User: The target is a bacterial RNA-binding protein: MSKRENDSISIEDLMQLFIKENNLTKGMQKIKIEETWSKMMGPGVATHTSAVKLQNKTLLIHLTSSVLREELSYGKEKIIKMMNEEIGEEIITKLMLV

The starting nanobody, numbered sequentially, is: QVQLVESGGGLVQPGGSLRLSCVASGFTVGDFYMNWFRQAPGKEREFVAGVNAVVSISYYADSVKGRFTVSRDDAKNTVYLQMNSLKPEDTGVYYCKREPTRRHPDLWGQGTQVTVSS

Folding the sequences together gives this model.
Amino acid sequence: MSKRENDSISIEDLMQLFIKENNLTKGMQKIKIEETWSKMMGPGVATHTSAVKLQNKTLLIHLTSSVLREELSYGKEKIIKMMNEEIGEEIITKLMLV
Amino acid sequence: QVQLVESGGGLVQPGGSLRLSCVASGFTVGDFYMNWFRQAPGKEREFVAGVNAVVSISYYADSVKGRFTVSRDDAKNTVYLQMNSLKPEDTGVYYCKREPTRRHPDLWGQGTQVTVSS
Repeated sequence: MSKRENDSISIEDLMQLFIKENNLTKGMQKIKIEETWSKMMGPGVATHTSAVKLQNKTLLIHLTSSVLREELSYGKEKIIKMMNEEIGEEIITKLMLV
Repeated sequence: QVQLVESGGGLVQPGGSLRLSCVASGFTVGDFYMNWFRQAPGKEREFVAGVNAVVSISYYADSVKGRFTVSRDDAKNTVYLQMNSLKPEDTGVYYCKREPTRRHPDLWGQGTQVTVSS
């Protein structure tokens, strides 16, 4: 397993473990974020949401209604606070409504 | 002490109007998704209308669209349900509900009776 005299895990092995853990963590966060979005925003917003994505602490919300996108744009900071509080940690720092 | 108190129910003729109020104590209505539900005798509670916490975006059951309007007055910590063009099938007990969050369980008011009959 180790390729070095100091019995360290190889750099390649560390990168594989990091990639696998990150992919699992992202999958769990995606499910939780999607559920939290629908719960906190309600059915009126959820039916116009075509995608929910979290990437590098930026929550990306794809909305099918331009009127709804404009109305929610006035509440971005409140949305971030509500989402983080419901998730239980600060995993969102920026909200993009597209 | 956390509570919701509904008022404004009563007896009204078909085609009439009523305005229900839901006064909240112990929390800020603007921080929660607030709903109205109703229950006719012998039936399950059903969703009527809700108002989003962020910018007061509203959502309605199909049976009341165009006739009912939900709103929120943050200064009075109160949620309203304006009911117009009332029908006998609107008869029931109307409940205000605060949707639960991770830190706050759901909360129901005691209800206010609405009766639509000639």

How does it sit?

Model: Structures and binding outcomes here are computed, not measured. The nanobody lies mostly against helices. CDR1 meets the target's K78, G42 and P43, CDR2 covers a largely nonpolar surface including M41, L68, L72, I79 and M82, and CDR3 reaches E85 and E86.

User: Binder Y33 rests against the target's G42 and P43. Is Y33R likely to make the binder stickier?

Model: Yes, likely stickier, so it becomes the working design. R33 keeps G42 and hydrogen-bonds to the target's K39 backbone, probably thanks to its long reach. That seems to outweigh G30 and A53 losing their bonds to target K78.

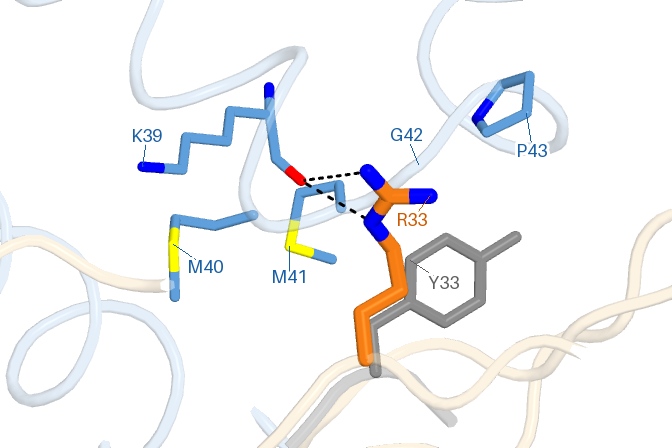
Y33R beside target K39 to P43, with the old side chain gray, the new orange and the target blue. Here and below, any dashes link polar atoms that lie close in one sampled model; the text goes by what most predictions agree on, which may be fewer bonds.

User: N52 now only grazes the target's M41 and V45. Is N52T predicted to bind more strongly?

Model: Yes, it appears to, and the change is kept. Threonine grazes the same residues, so contacts don't explain the gain.

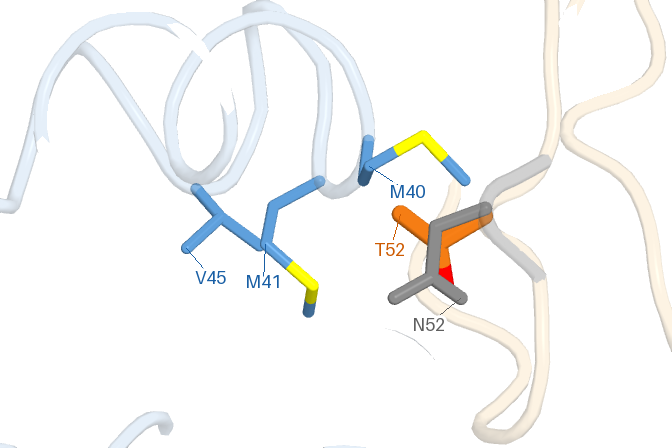
N52T near target M40, M41 and V45.

User: Y59 lies against the target's P43 and G44. Is Y59G expected to be a poorer binder than the working design?

Model: Yes, far poorer in prediction, with no reliable placement. Proline and glycine offer a surface suited to a flat ring, which G59 probably leaves bare.

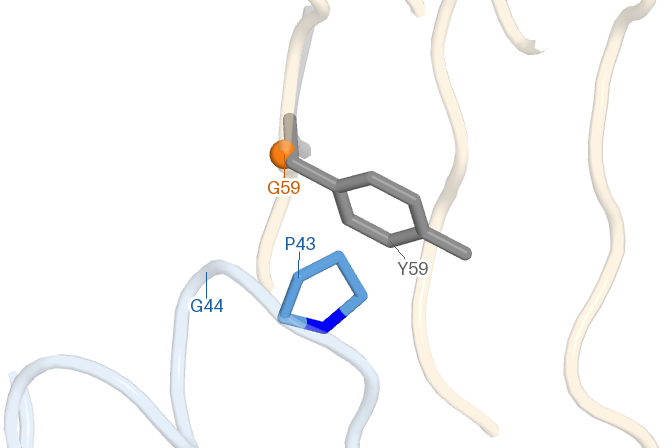
Y59G beside target P43 and G44.

User: R33 bonds to the target's K39 backbone, and Y59 covers P43 and G44. Is R33Q/Y59N likely stickier?

Model: No, likely much less sticky, and its position is uncertain. Both side chains shorten, so the blame can't be divided.

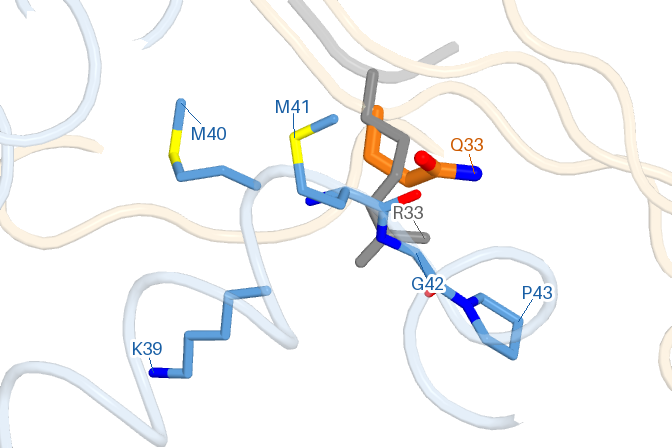
R33Q beside target K39 to P43.

User: T52 brushes the target's M41 and V45, while D106 has no steady partner. Is T52N/D106E predicted to bind more strongly?

Model: No, it appears comparable, so T52 and D106 stay. Their replacements sit similarly, and D31 gains a salt bridge to target K78. Restoring asparagine costs nothing evident here, which tempers threonine's earlier advantage.

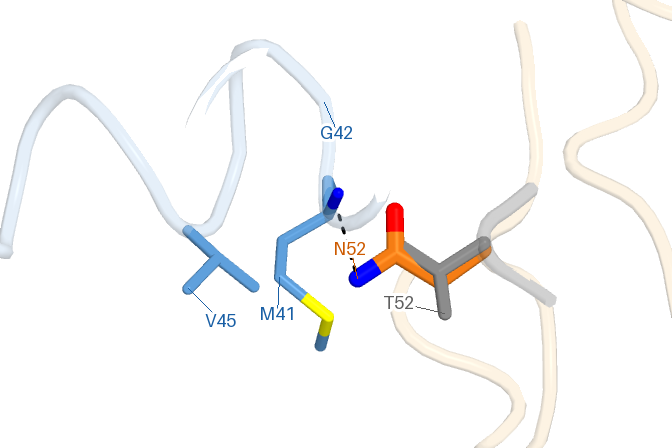
T52N near target M41, G42 and V45.

User: R102 hydrogen-bonds to the target's E85 and E86 backbones and leans on E86. Would R102Y be a poorer binder?

Model: Yes, it is predicted to be far poorer, with no dependable docking. Tyrosine probably can't reproduce arginine's hydrogen bonds, and it lacks a positive charge for this acidic helix end.

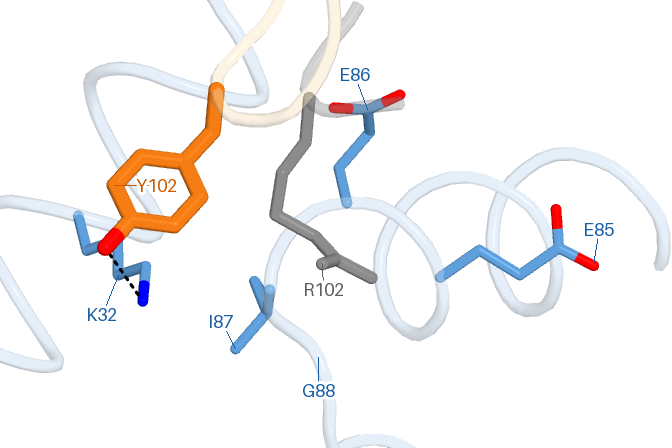
R102Y near target K32 and E85 to G88.

User: G30 has no lasting contact, and V55 touches the target's L72. Is G30S/V55G likely stickier?

Model: Yes, likely stickier, and both changes carry forward. S30's backbone bonds to target K78, while G55 just skims E71 and L72. A53 gains target M82, and V54 gains G75 and I79. The loop may settle closer, though neither change can be credited alone.

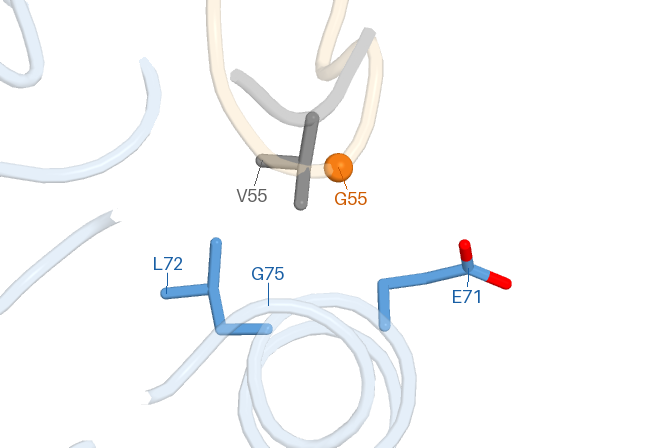
V55G beside target E71, L72 and G75.

User: S58 makes no steady contact. Is S58A predicted to bind more strongly?

Model: No, it appears comparable and isn't kept. Alanine also stays clear of the target, and the salt bridge from D31 to target K78 appears without evident benefit.

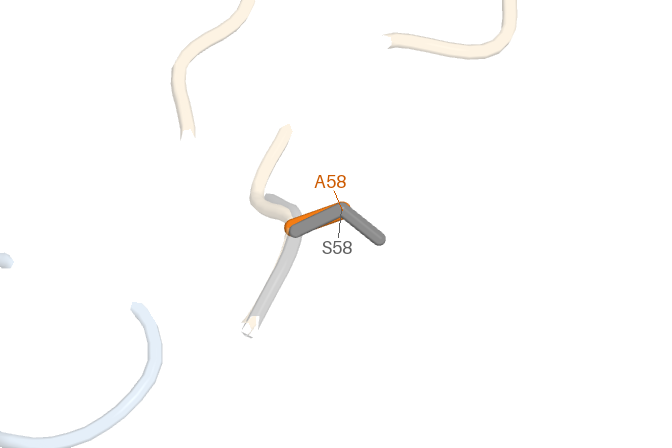
S58A, with no target residue close enough to draw.

User: H104 has no regular target partner. Would H104N be a poorer binder?

Model: No, it is modelled as equivalent, so H104 stays. Asparagine finds no partner either, presumably being too distant.

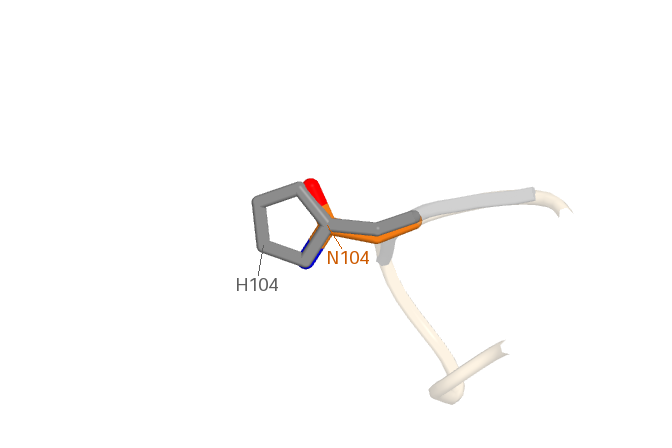
H104N, with no target residue in drawing range.

User: Neither S56 nor D106 consistently touches the target. Is S56N/D106E likely stickier?

Model: No, likely unchanged, and neither is adopted. Both remain off the interface, although A53's backbone regains its bond to target K78.

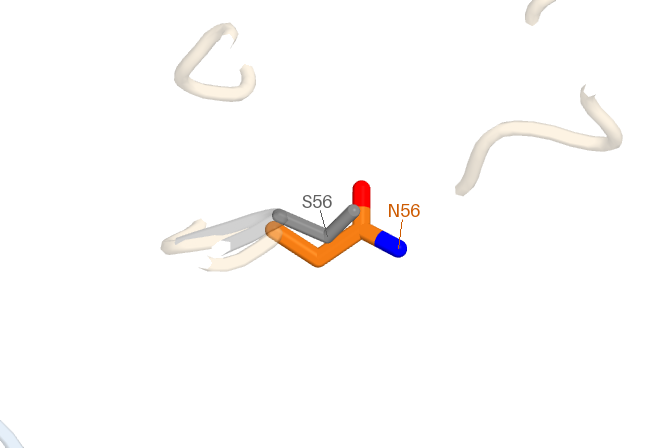
S56N, with no target residue near enough to show.

User: Y59 spans the target's P43 and G44. Is Y59M predicted to bind more strongly?

Model: No, it appears to bind much more weakly. Methionine keeps P43 but loses G44, suggesting that a flexible nonpolar chain can't replace a broad ring.

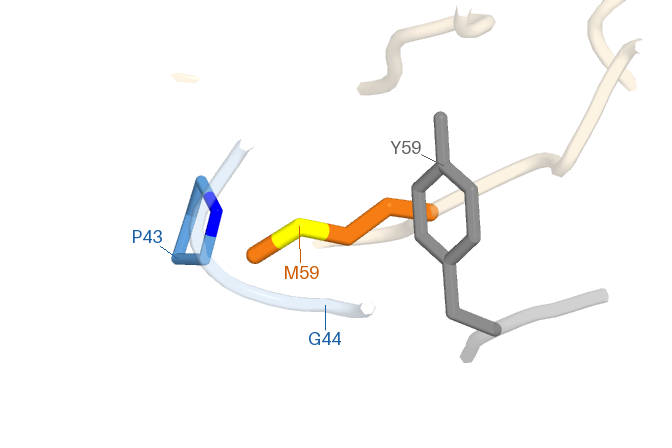
Y59M beside target P43 and G44.

User: With Y59 on the target's P43 and G44, and R102 on E85 and E86, would Y59T/R102N be a poorer binder?

Model: Yes, far poorer by prediction, without a convincing arrangement. Both replacements are short, and either could be responsible.

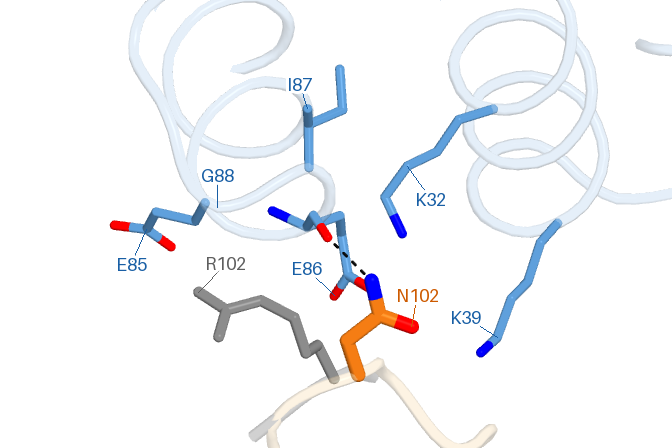
R102N near target K32, K39 and E85 to G88.

User: Is Y59K, replacing the ring over target P43 and G44, likely stickier?

Model: No, likely far less sticky, with no trustworthy fit. Lysine has length but no flat face, and its charge probably finds no partner there.

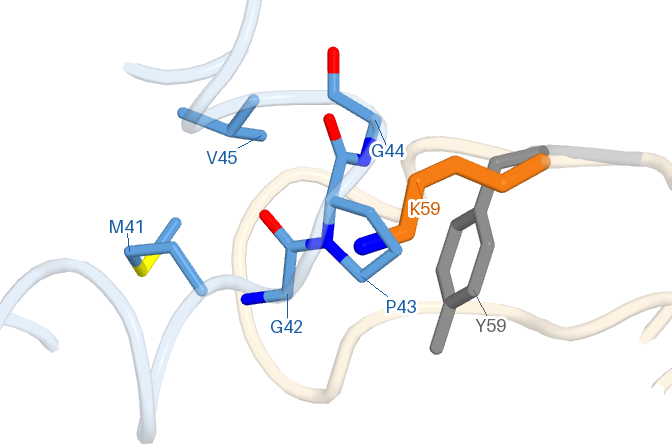
Y59K laid onto the earlier design's pose, beside target M41 to V45.

User: V54 nestles against the target's G75, K78 and I79, while T101 grazes K39, M40 and E86. Is V54L/T101S predicted to bind more strongly?

Model: No, it appears much weaker, and its placement is unresolved. Leucine may crowd the helix, but T101S could also contribute.

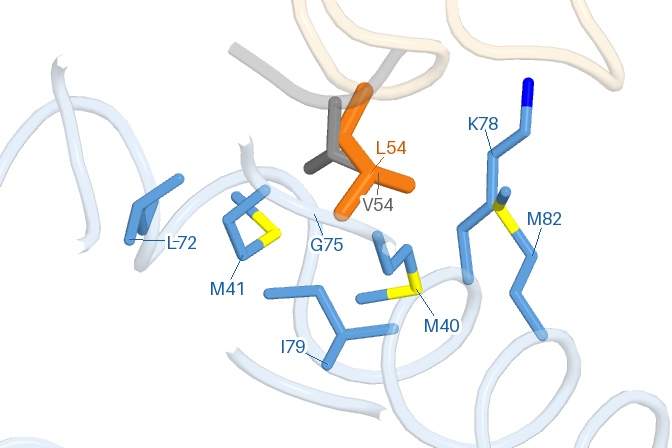
V54L among target M40, M41, L72, G75, K78, I79 and M82.

User: A53 touches the target's M82, and S58 has no steady partner. Would A53P/S58A be a poorer binder?

Model: No, it is predicted to be equivalent, and the working design stands. Proline, also compact and nonpolar, keeps M82, A58 stays clear, and T52 now presses on target M41.

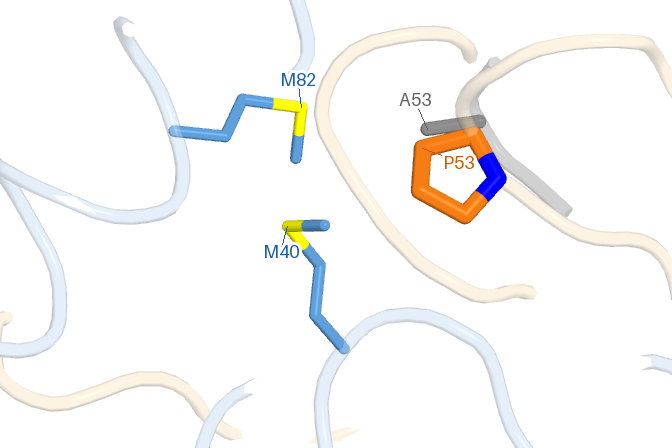
A53P near target M40 and M82.

User: R33 holds the target's K39 backbone and G42, and I57 meets V45, L68 and E71. Is R33S/I57V likely stickier?

Model: No, likely much less sticky, with no settled position. Serine probably can't reach K39 and valine offers less nonpolar surface, but their effects can't be separated.

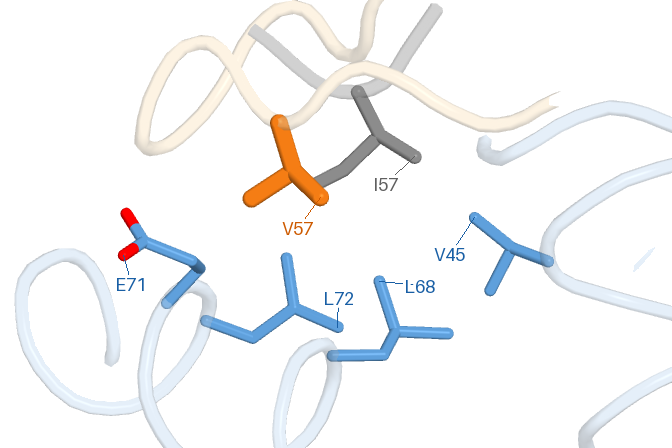
I57V beside target V45, L68, E71 and L72.

User: V54 fits against the target's G75, K78 and I79. Is V54Y predicted to bind more strongly?

Model: No, it appears far weaker and doesn't dock reliably. The hollow beside G75 probably accommodates valine but nothing so bulky.

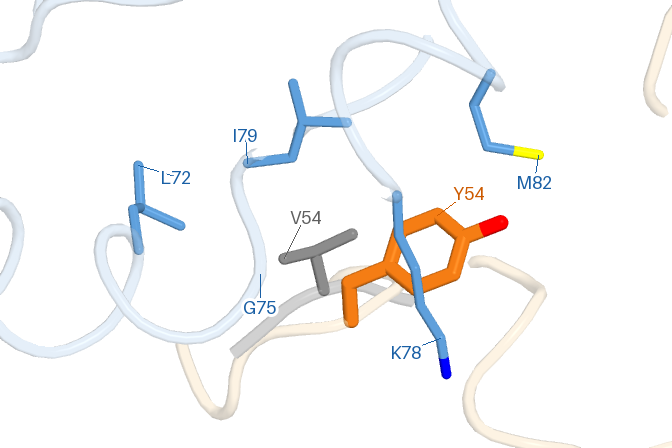
V54Y among target L72, G75, K78, I79 and M82.

User: R102 bonds to the target's E85 backbone and engages E86. Would R102H be a poorer binder?

Model: Yes, it is predicted to be far poorer. Histidine still leans on target E86 and bonds to it through its own backbone, and T52 gains target M41, but the E85 bond disappears. Histidine is shorter and mostly neutral, so reach and charge may both matter.

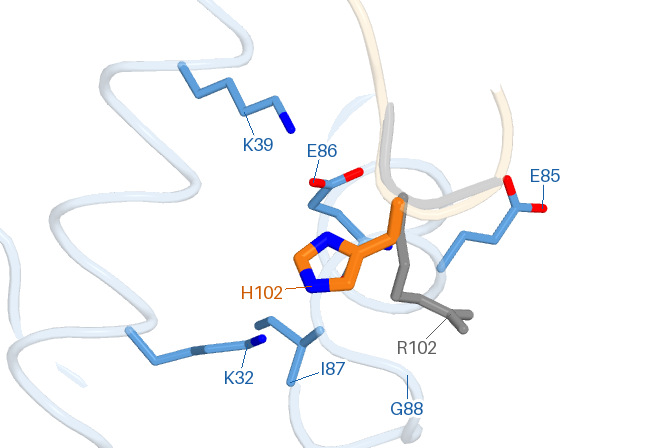
R102H near target K32, K39 and E85 to G88.

User: Which design is best overall?

Model: The one carrying G30S/Y33R/N52T/V55G, with a confidently modelled interface and far better predicted binding than the start: QVQLVESGGGLVQPGGSLRLSCVASGFTVSDFRMNWFRQAPGKEREFVAGVTAVGSISYYADSVKGRFTVSRDDAKNTVYLQMNSLKPEDTGVYYCKREPTRRHPDLWGQGTQVTVSS

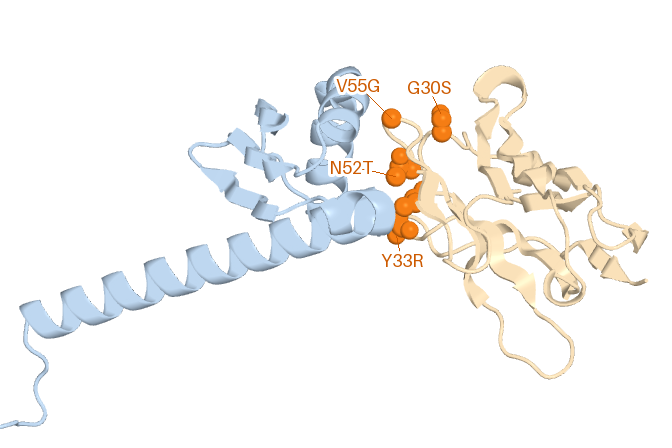
The final complex, with the target pale blue, the binder pale orange and side chains differing from the start as orange spheres.

User: What does this target want from a binder?

Model: The predictions favor a nonpolar core flanked by arginines that reach the target's backbone: R33 to K39, and R102 to E85. In that core, they favor tyrosine at binder position 59 over target P43 and G44, compact valine at 54 against G75, K78 and I79, and alanine or proline at 53 against M82. I57 covers target V45, L68 and E71, though its importance is not isolated. S30 and G55 are favored as a pair, and T52 more tentatively.

Avoid bulk at 54, removing the ring at 59, and replacing R102. Shortening R33 also looks risky, although it is only tried alongside other changes. The changes tried at binder positions 56, 58, 104 and 106, away from the interface, bring no predicted gain.